User: I have a nanobody aimed at a DUF4325 domain-containing protein.

Target: MTEIKILKEAGSFAENKDIAKRIREKKIMPALEAGNPLILDFEGVDSSTQSFIHVLISELIRTNGPNVLDEISFKNCNTTVEKIIKIVVYYMQDTI

Starting design: EVQLVESGGGLVQPGGSLRLSCAASGRNINFNNVGWYRQAPGKGRELVAGIYSLTGATGYADSVKGRFTISRDNAKNTLYLQMNSLRPEDTAVYYCAFSESLGGGIYAENMDYWGQGTLVTVSS

Predicted starting complex, target first:
Amino acid sequence: MTEIKILKEAGSFAENKDIAKRIREKKIMPALEAGNPLILDFEGVDSSTQSFIHVLISELIRTNGPNVLDEISFKNCNTTVEKIIKIVVYYMQDTI
Amino acid sequence: EVQLVESGGGLVQPGGSLRLSCAASGRNINFNNVGWYRQAPGKGRELVAGIYSLTGATGYADSVKGRFTISRDNAKNTLYLQMNSLRPEDTAVYYCAFSESLGGGIYAENMDYWGQGTLVTVSS
């Protein structure tokens, strides 16, 4: 099982798209390719942006289908971060 | 305090039907992975049916496909399991559960909160 602490990677306001891309490419993708269950831990993260979450997960969904989310747990999210994640997932399910 | 209370279990003849309910209190479970699990004597808990939070998709154990239907009523914060064409091998204690996380799987090891269980006995 692989756990990624978003606070350590991106700070309490997780908005930097370059950091999101690095997390996706260097940590998320290797864990998924290894078949390891993945936890994205949002403890201490007060807010985020749709662009950060989109960069973090949209390519995974586009490439692997929405079932990739069965391998990714988003833990310790406050209400603001939960809403952003749900919005991004909703739009990806409707993507042309 | 989060509580899950199952109801609707009982004794039923083979071929019969039951509807299980799981009333959640203390937290809105509309955004969580939720499911029904069962445990026969001497066995571990196994998935019966679940709902994935982020996509809304449902999953069923092969042994219950076509016979059982999971649903929920968001207004009542309640999860249901409609069990039709019941068989003696469906005899077990049935539990509802949900995961604290968004996303992830619906298997028993992914669940954080569990009800007390309701006994279903299928016997002639």

How does it sit?

Expert: The structures and the effect of each mutation are inferred by computation, not measured. Numbering is sequential along each chain, with no antibody scheme.

The binder's CDR3 runs along a target strand and the neighbouring helix. Its Leu102 pairs backbones with the target's Phe74, Gly104 with Leu69 and Ile72, and Gly105 with Asp70. The Leu102 side chain rests on the target's Phe74, Glu82 and Ile85, and the binder's Ser101 meets Lys75.

In CDR2, Leu54 lies against the target's hydrophobic Leu69, Phe74 and Val89, and Tyr52 against Asp70. CDR1's Phe31 leans on the target's Lys86. Each round is compared with the parent, the best design so far.

User: T55S+G103V+G105R: keep or toss, binding-wise?

Expert: Toss; predicted binding worsens sharply, with no reliable pose. In the parent, Gly103 skims the target's strand, Gly105 hydrogen-bonds to the Asp70 backbone, and Thr55 grazes Pro66, Leu69 and Gln93. Replacing two glycines may crowd or reshape CDR3, though the three mutations cannot be separated here.

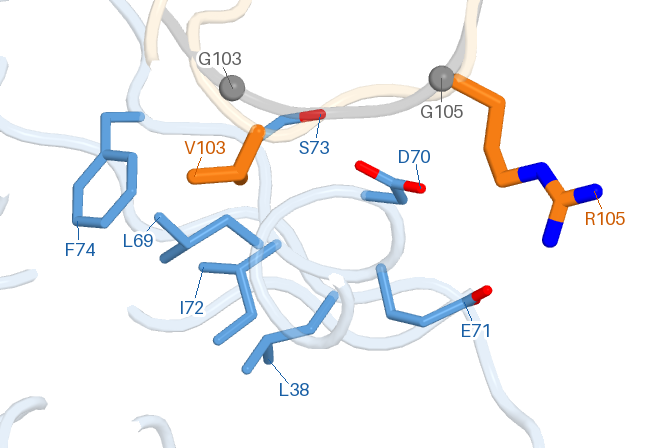
G103V+G105R laid onto the parent's pose near target Leu69 to Phe74, with old side chains gray, new ones orange and target residues blue. Dashes in these pictures mark polar contacts in a single prediction; only those that persist from model to model count as bonds in the text.

User: Does T55S alone sacrifice binding strength?

Expert: No, predicted strength is preserved. Losing a methyl group turns a glancing contact into a hydrogen bond with the target's Asp70, without clear benefit, so the parent stays. This points to the glycine replacements as the earlier trouble.

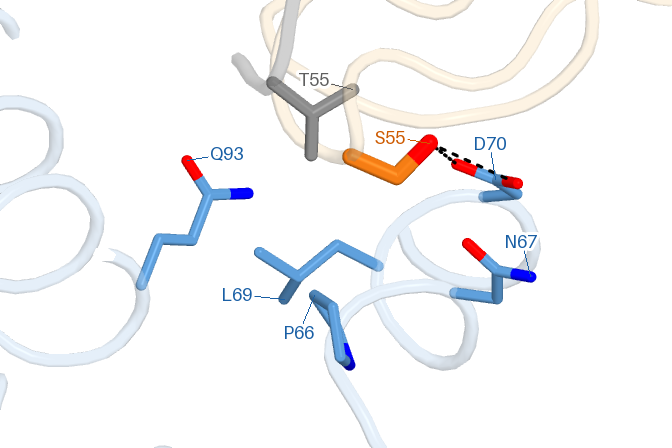
T55S beside target Pro66, Leu69 and Asp70.

User: Does Y52E+L54R+L102Y give the target a stronger partner?

Expert: No, a far weaker one is predicted, and no convincing complex forms. Glu52 would bring negative charge toward the target's Asp70, Arg54 would put a charge on a hydrophobic patch, and Tyr102 would need more room than leucine. Any of these could be responsible.

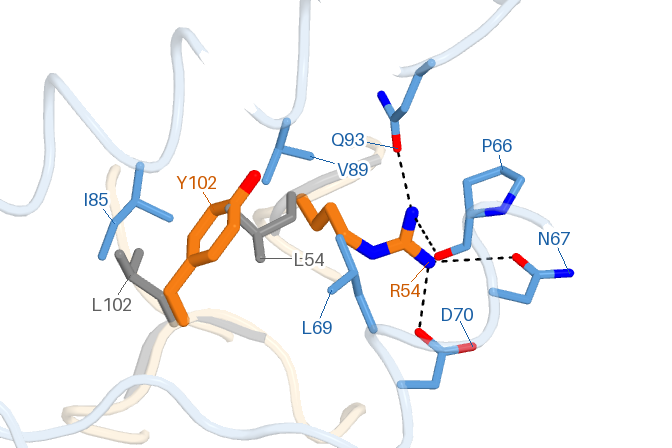
L54R+L102Y with target Leu69, Asp70, Ile85 and Val89.

User: Would F31R+L54F+T55G tighten or loosen the grip?

Expert: Loosen it greatly, in the prediction, leaving the pose uncertain. Arg31 may be repelled by the target's Lys86, where phenylalanine packed. A rigid ring at 54 may fit Leu69 and Phe74 poorly, and Gly55 could make CDR2 floppier.

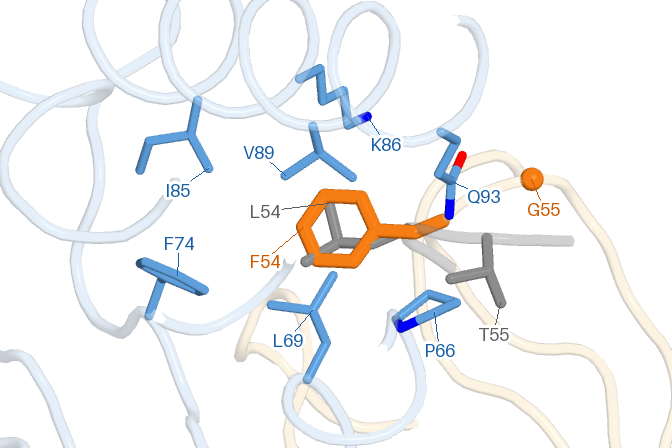
L54F+T55G near target Pro66, Leu69, Phe74 and Val89.

User: Would T55S+T58I+S101A be a gain or a loss?

Expert: A predicted gain, and this becomes the parent. Ser55 hydrogen-bonds to the target's Asp70 and now nestles against Pro66. Ala101 keeps serine's contact with Lys75, while position 58 has no lasting target contact before or after. Since T55S alone is neutral, the others probably contribute, singly or in combination.

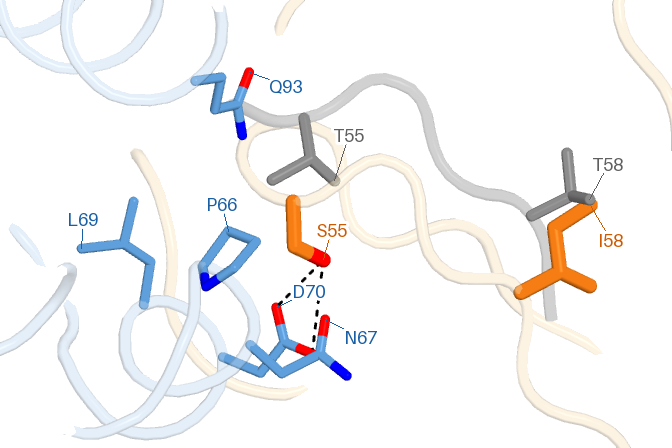
T55S+T58I with target Pro66, Asn67 and Asp70.

User: Does F31V+Y52F+G104N impair binding?

Expert: Yes, predicted binding is badly impaired, with no dependable pose. Val31 offers the target's Lys86 less surface, Phe52 removes a hydroxyl near Asp70, and Asn104 adds a side chain where glycine pairs closely with Leu69 and Ile72. Their shares of the loss are unclear.

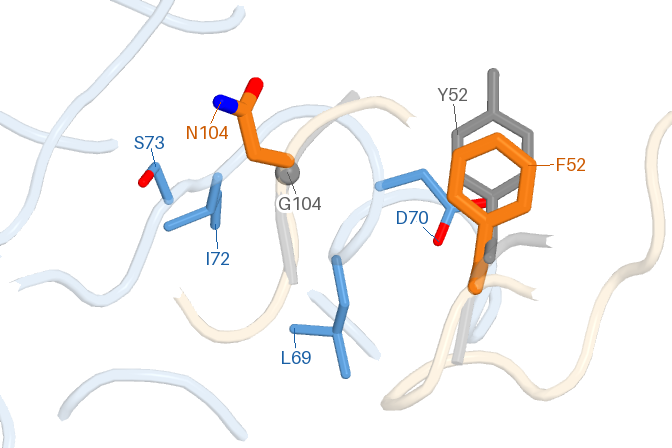
Y52F+G104N near target Leu69, Asp70 and Ile72.

User: Y52V+L54T+G105N: keep or toss?

Expert: Toss; modelled binding falls steeply and the binder finds no settled position. The parent's Leu54 covers the target's Leu69 and Phe74, and its backbone now bonds to Gln93. Shorter, polar threonine probably covers that patch poorly, while the other two mutations alter both Tyr52 and Gly105 beside Asp70.

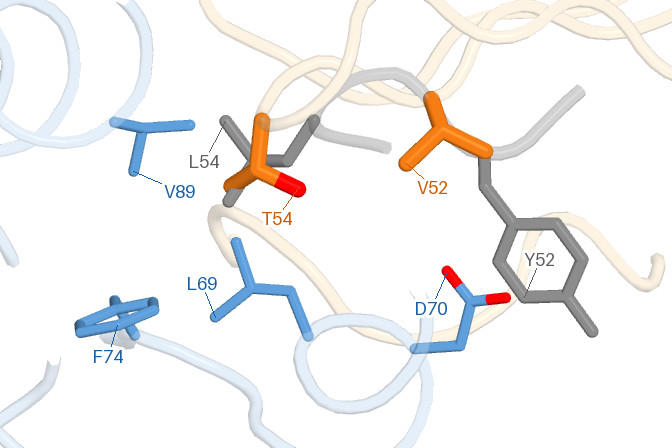
Y52V+L54T near target Leu69, Asp70, Phe74 and Val89.

User: Does A57S sacrifice binding strength?

Expert: No, predicted strength improves, making this the parent. Ala57 only brushes the target's Asn67 and Asp70, whereas serine's hydroxyl hydrogen-bonds to Asn67. A small polar group seems to suit this polar stretch of helix, even though the binder's Gly105 loses its backbone bond to Asp70.

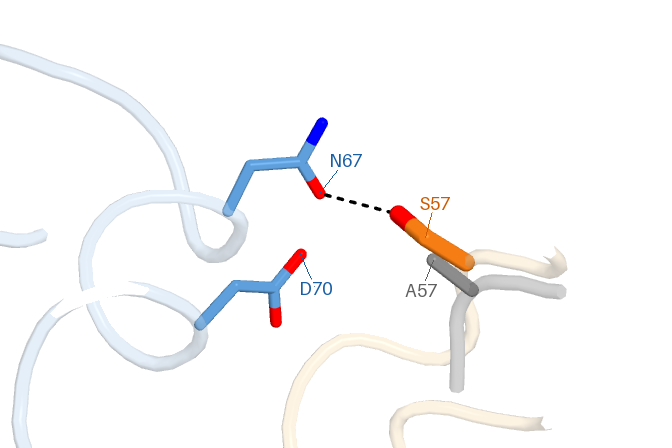
A57S beside target Asn67 and Asp70.

User: Does E100L make a stronger partner than the parent?

Expert: No, an equivalent one is predicted. Glu100 has no consistent target contact, and leucine only grazes the target's Glu82, probably too lightly to matter. The parent stays.

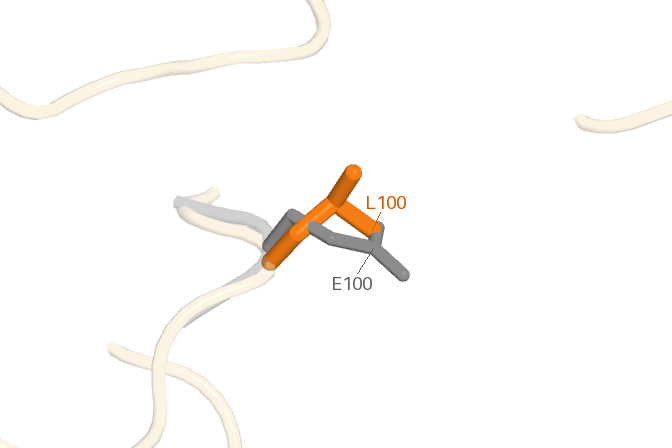
E100L, with no target residue close enough to draw.

User: Would Y52N+S53T+E109S tighten or loosen the grip?

Expert: Neither, by the prediction, so none is kept. Asn52 rests on the target's Asp70 as tyrosine does, and positions 53 and 109 make no stable contact. The binder's Ser57 switches from Asn67 to Asp70, Gly105 regains its bond, and Leu54 loses its bond to Gln93. These exchanges may cancel.

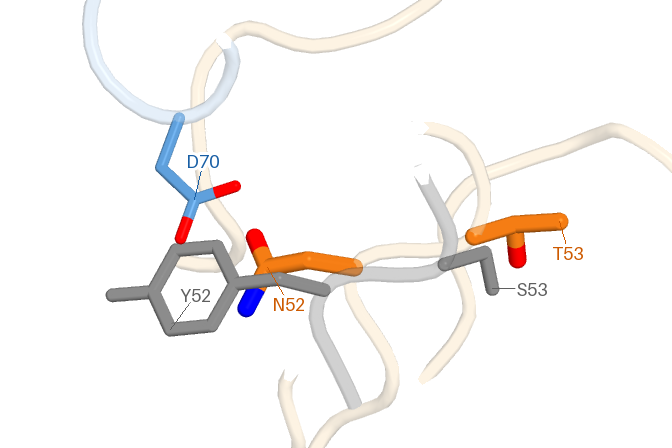
Y52N+S53T near target Asp70.

User: Would Y52H be a gain or a loss?

Expert: Neither one is predicted. Histidine keeps tyrosine's packing on the target's Asp70 and adds a hydrogen bond, while the binder's Ser57 again moves from Asn67 to Asp70. An extra bond need not pay, perhaps because it merely replaces one to water. The parent is unchanged.

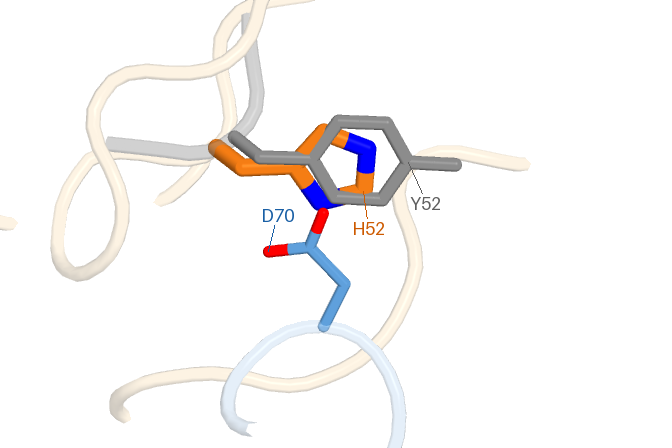
Y52H beside target Asp70.

User: Does G104N alone impair binding?

Expert: Yes, predicted binding is impaired. Asparagine touches the target from Asp70 through Ser73 and retains the backbone bond to Ile72, but loses the one to Leu69. Elsewhere, the binder's Leu54 reaches Ile85 and Ser57 bonds to Asp70, but Ser55 leaves Pro66 and Ala101 leaves Lys75. Making room for a side chain seems to shift the whole fit.

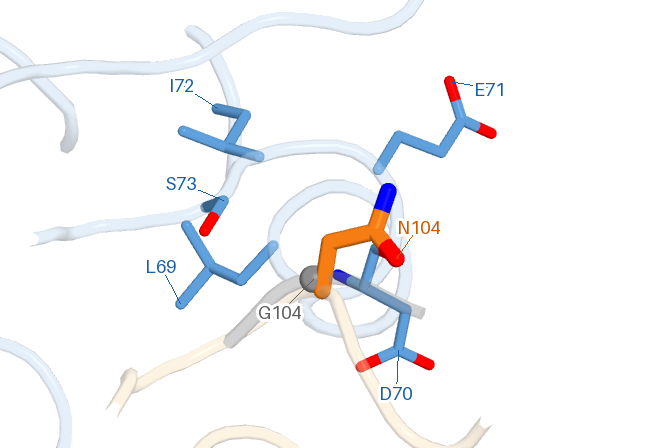
G104N against target Leu69 to Ser73.

User: G104P: keep or toss?

Expert: Toss; predicted binding worsens greatly, with no credible pose. Proline lacks a backbone NH and restricts the loop's shape, which probably prevents the pairing glycine makes with the target's Leu69 and Ile72.

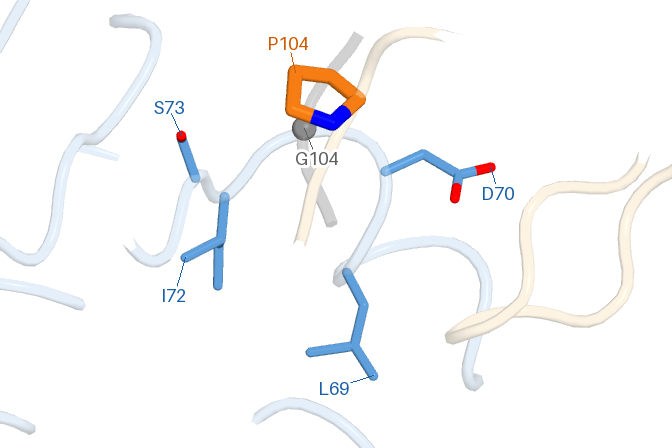
G104P near target Leu69, Asp70, Ile72 and Ser73.

User: Does L54Y sacrifice binding strength?

Expert: Yes, much of the predicted strength is sacrificed. Tyrosine keeps the contact with the target's Leu69 and the backbone bond to Gln93, and spreads over Pro66, Val89 and Gln93, but loses Phe74. The ring apparently cannot settle where leucine does, and broader contact fails to compensate.

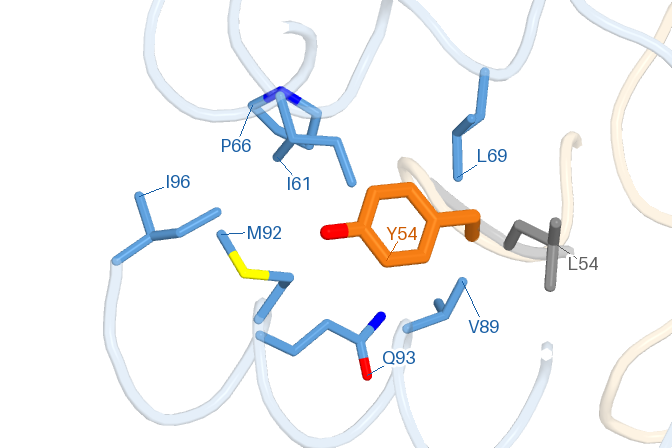
L54Y among target Pro66, Leu69, Val89 and Gln93.

User: Does R27K+L102M+G103A give the target a stronger partner?

Expert: No, a much weaker one is predicted, although a pose survives. Lys27 drops arginine's faint touch on the target's Glu82. Met102 keeps leucine's contacts except Lys86, which the parent now reaches, and Ala103 presses on Phe74. These modest changes hardly explain so large a loss, though the added methyl may strain the loop.

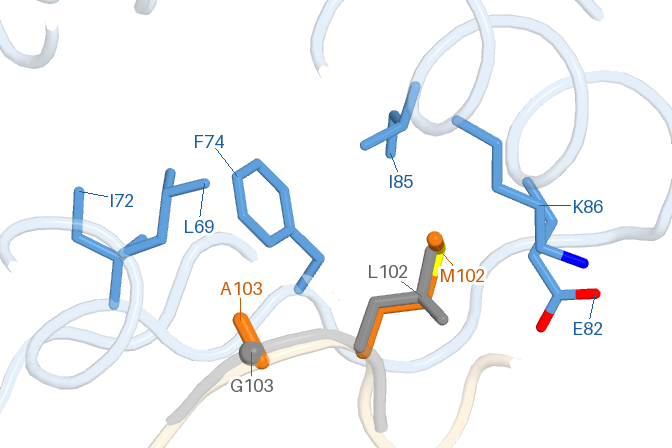
L102M+G103A near target Phe74, Glu82, Ile85 and Lys86.

User: Would S57P+A101L+G104S tighten or loosen the grip?

Expert: Loosen it severely, as modelled, with no trustworthy pose. Pro57 removes the hydroxyl that bonds to the target's Asn67, Leu101 adds bulk by Lys75, and Ser104 replaces the glycine pairing with Leu69 and Ile72. That last mutation is a suspect given the other results at 104, but it is not isolated.

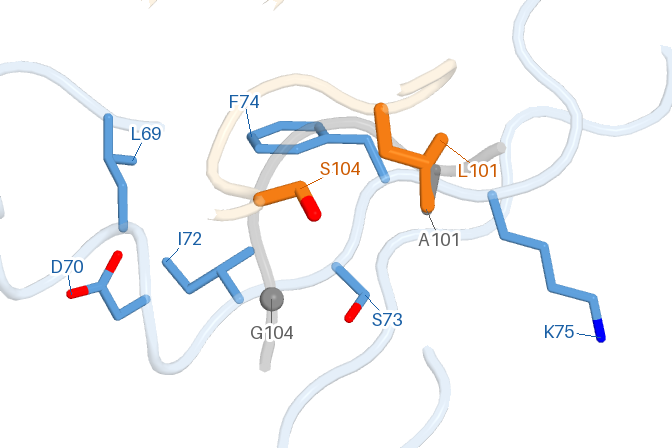
A101L+G104S along target Leu69, Ile72, Phe74 and Lys75.

User: Would F31V+L102G+G103Q be a gain or a loss?

Expert: A large predicted loss, without a clear pose. Gly102 removes the side chain covering the target's Phe74, Glu82, Ile85 and Lys86, and Val31 shrinks the other contact with Lys86. Gln103 may also crowd the strand.

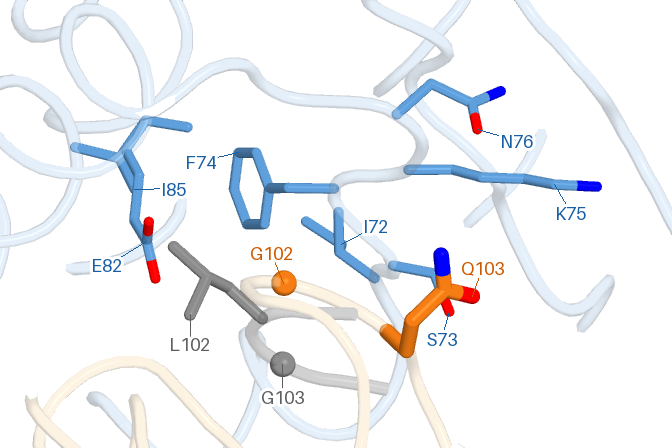
L102G+G103Q near target Ile72, Phe74, Glu82 and Ile85.

User: Does Y52N+Y107S+N110D impair binding?

Expert: No, it improves predicted binding and becomes the parent. Asn52 maintains the packing on the target's Asp70, and the binder's Ser57 trades Asn67 for Asp70, but both also occur in an earlier neutral round. Positions 107 and 110 have no lasting target contact in either form. The contacts leave the gain unexplained; an effect on CDR3's shape is possible.

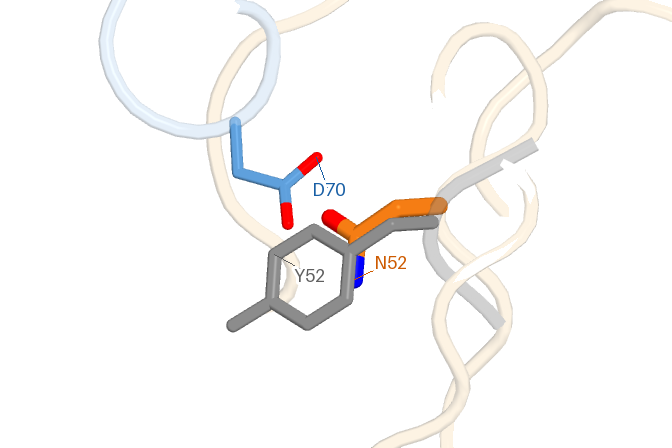
Y52N beside target Asp70.

User: E109S: keep or toss?

Expert: Either; predicted binding is about the same. Neither glutamate nor serine engages the target consistently, so this charge seems to matter little. The parent stays.

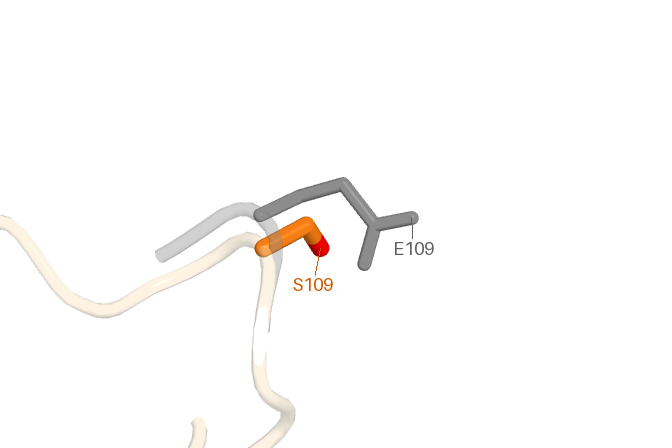
E109S, with no target residue near enough to show.

User: Which design comes out best, and what does this target want?

Expert: The best carries Y52N+T55S+A57S+T58I+S101A+Y107S+N110D. It is predicted to bind far better than the start, with a confidently modelled interface.

Final design: EVQLVESGGGLVQPGGSLRLSCAASGRNINFNNVGWYRQAPGKGRELVAGINSLSGSIGYADSVKGRFTISRDNAKNTLYLQMNSLRPEDTAVYYCAFSEALGGGISAEDMDYWGQGTLVTVSS

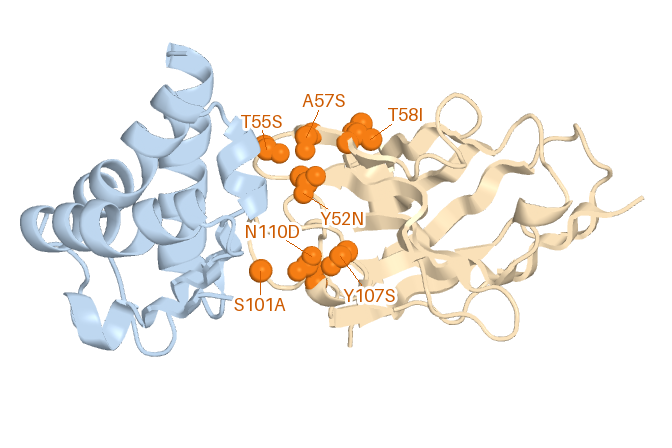
The final complex, with the target pale blue, the binder pale orange and side chains that differ from the start as orange spheres.

The predictions favor a CDR3 that pairs backbones with the target's Leu69, Asp70, Ile72 and Phe74. Glycine at binder position 104 has the clearest support, since asparagine and proline each hurt alone. Glycines at 103 and 105 also look worth keeping, though they are replaced only in combinations.

They favor leucines at 54 and 102 on the hydrophobic surface around the target's Phe74, with Phe31 against Lys86 and Tyr90. Only position 54 is tested alone, but every variant changing any of these fares far worse. Small Ala101 suits the contact with Lys75.

Around the target's Pro66, Asn67 and Asp70, they favor small hydrogen-bonding side chains: Ser57, which helps by itself, and Ser55, which is neutral alone. Position 52 accepts tyrosine, histidine or asparagine, while the mutations at 100 and 109 make little difference.

They disfavor bulk in the glycine run, proline at 104 and tyrosine at 54, and probably charge on the hydrophobic patch. Extra contacts are no predicted advantage when they displace the backbone pairing or the packing on Phe74.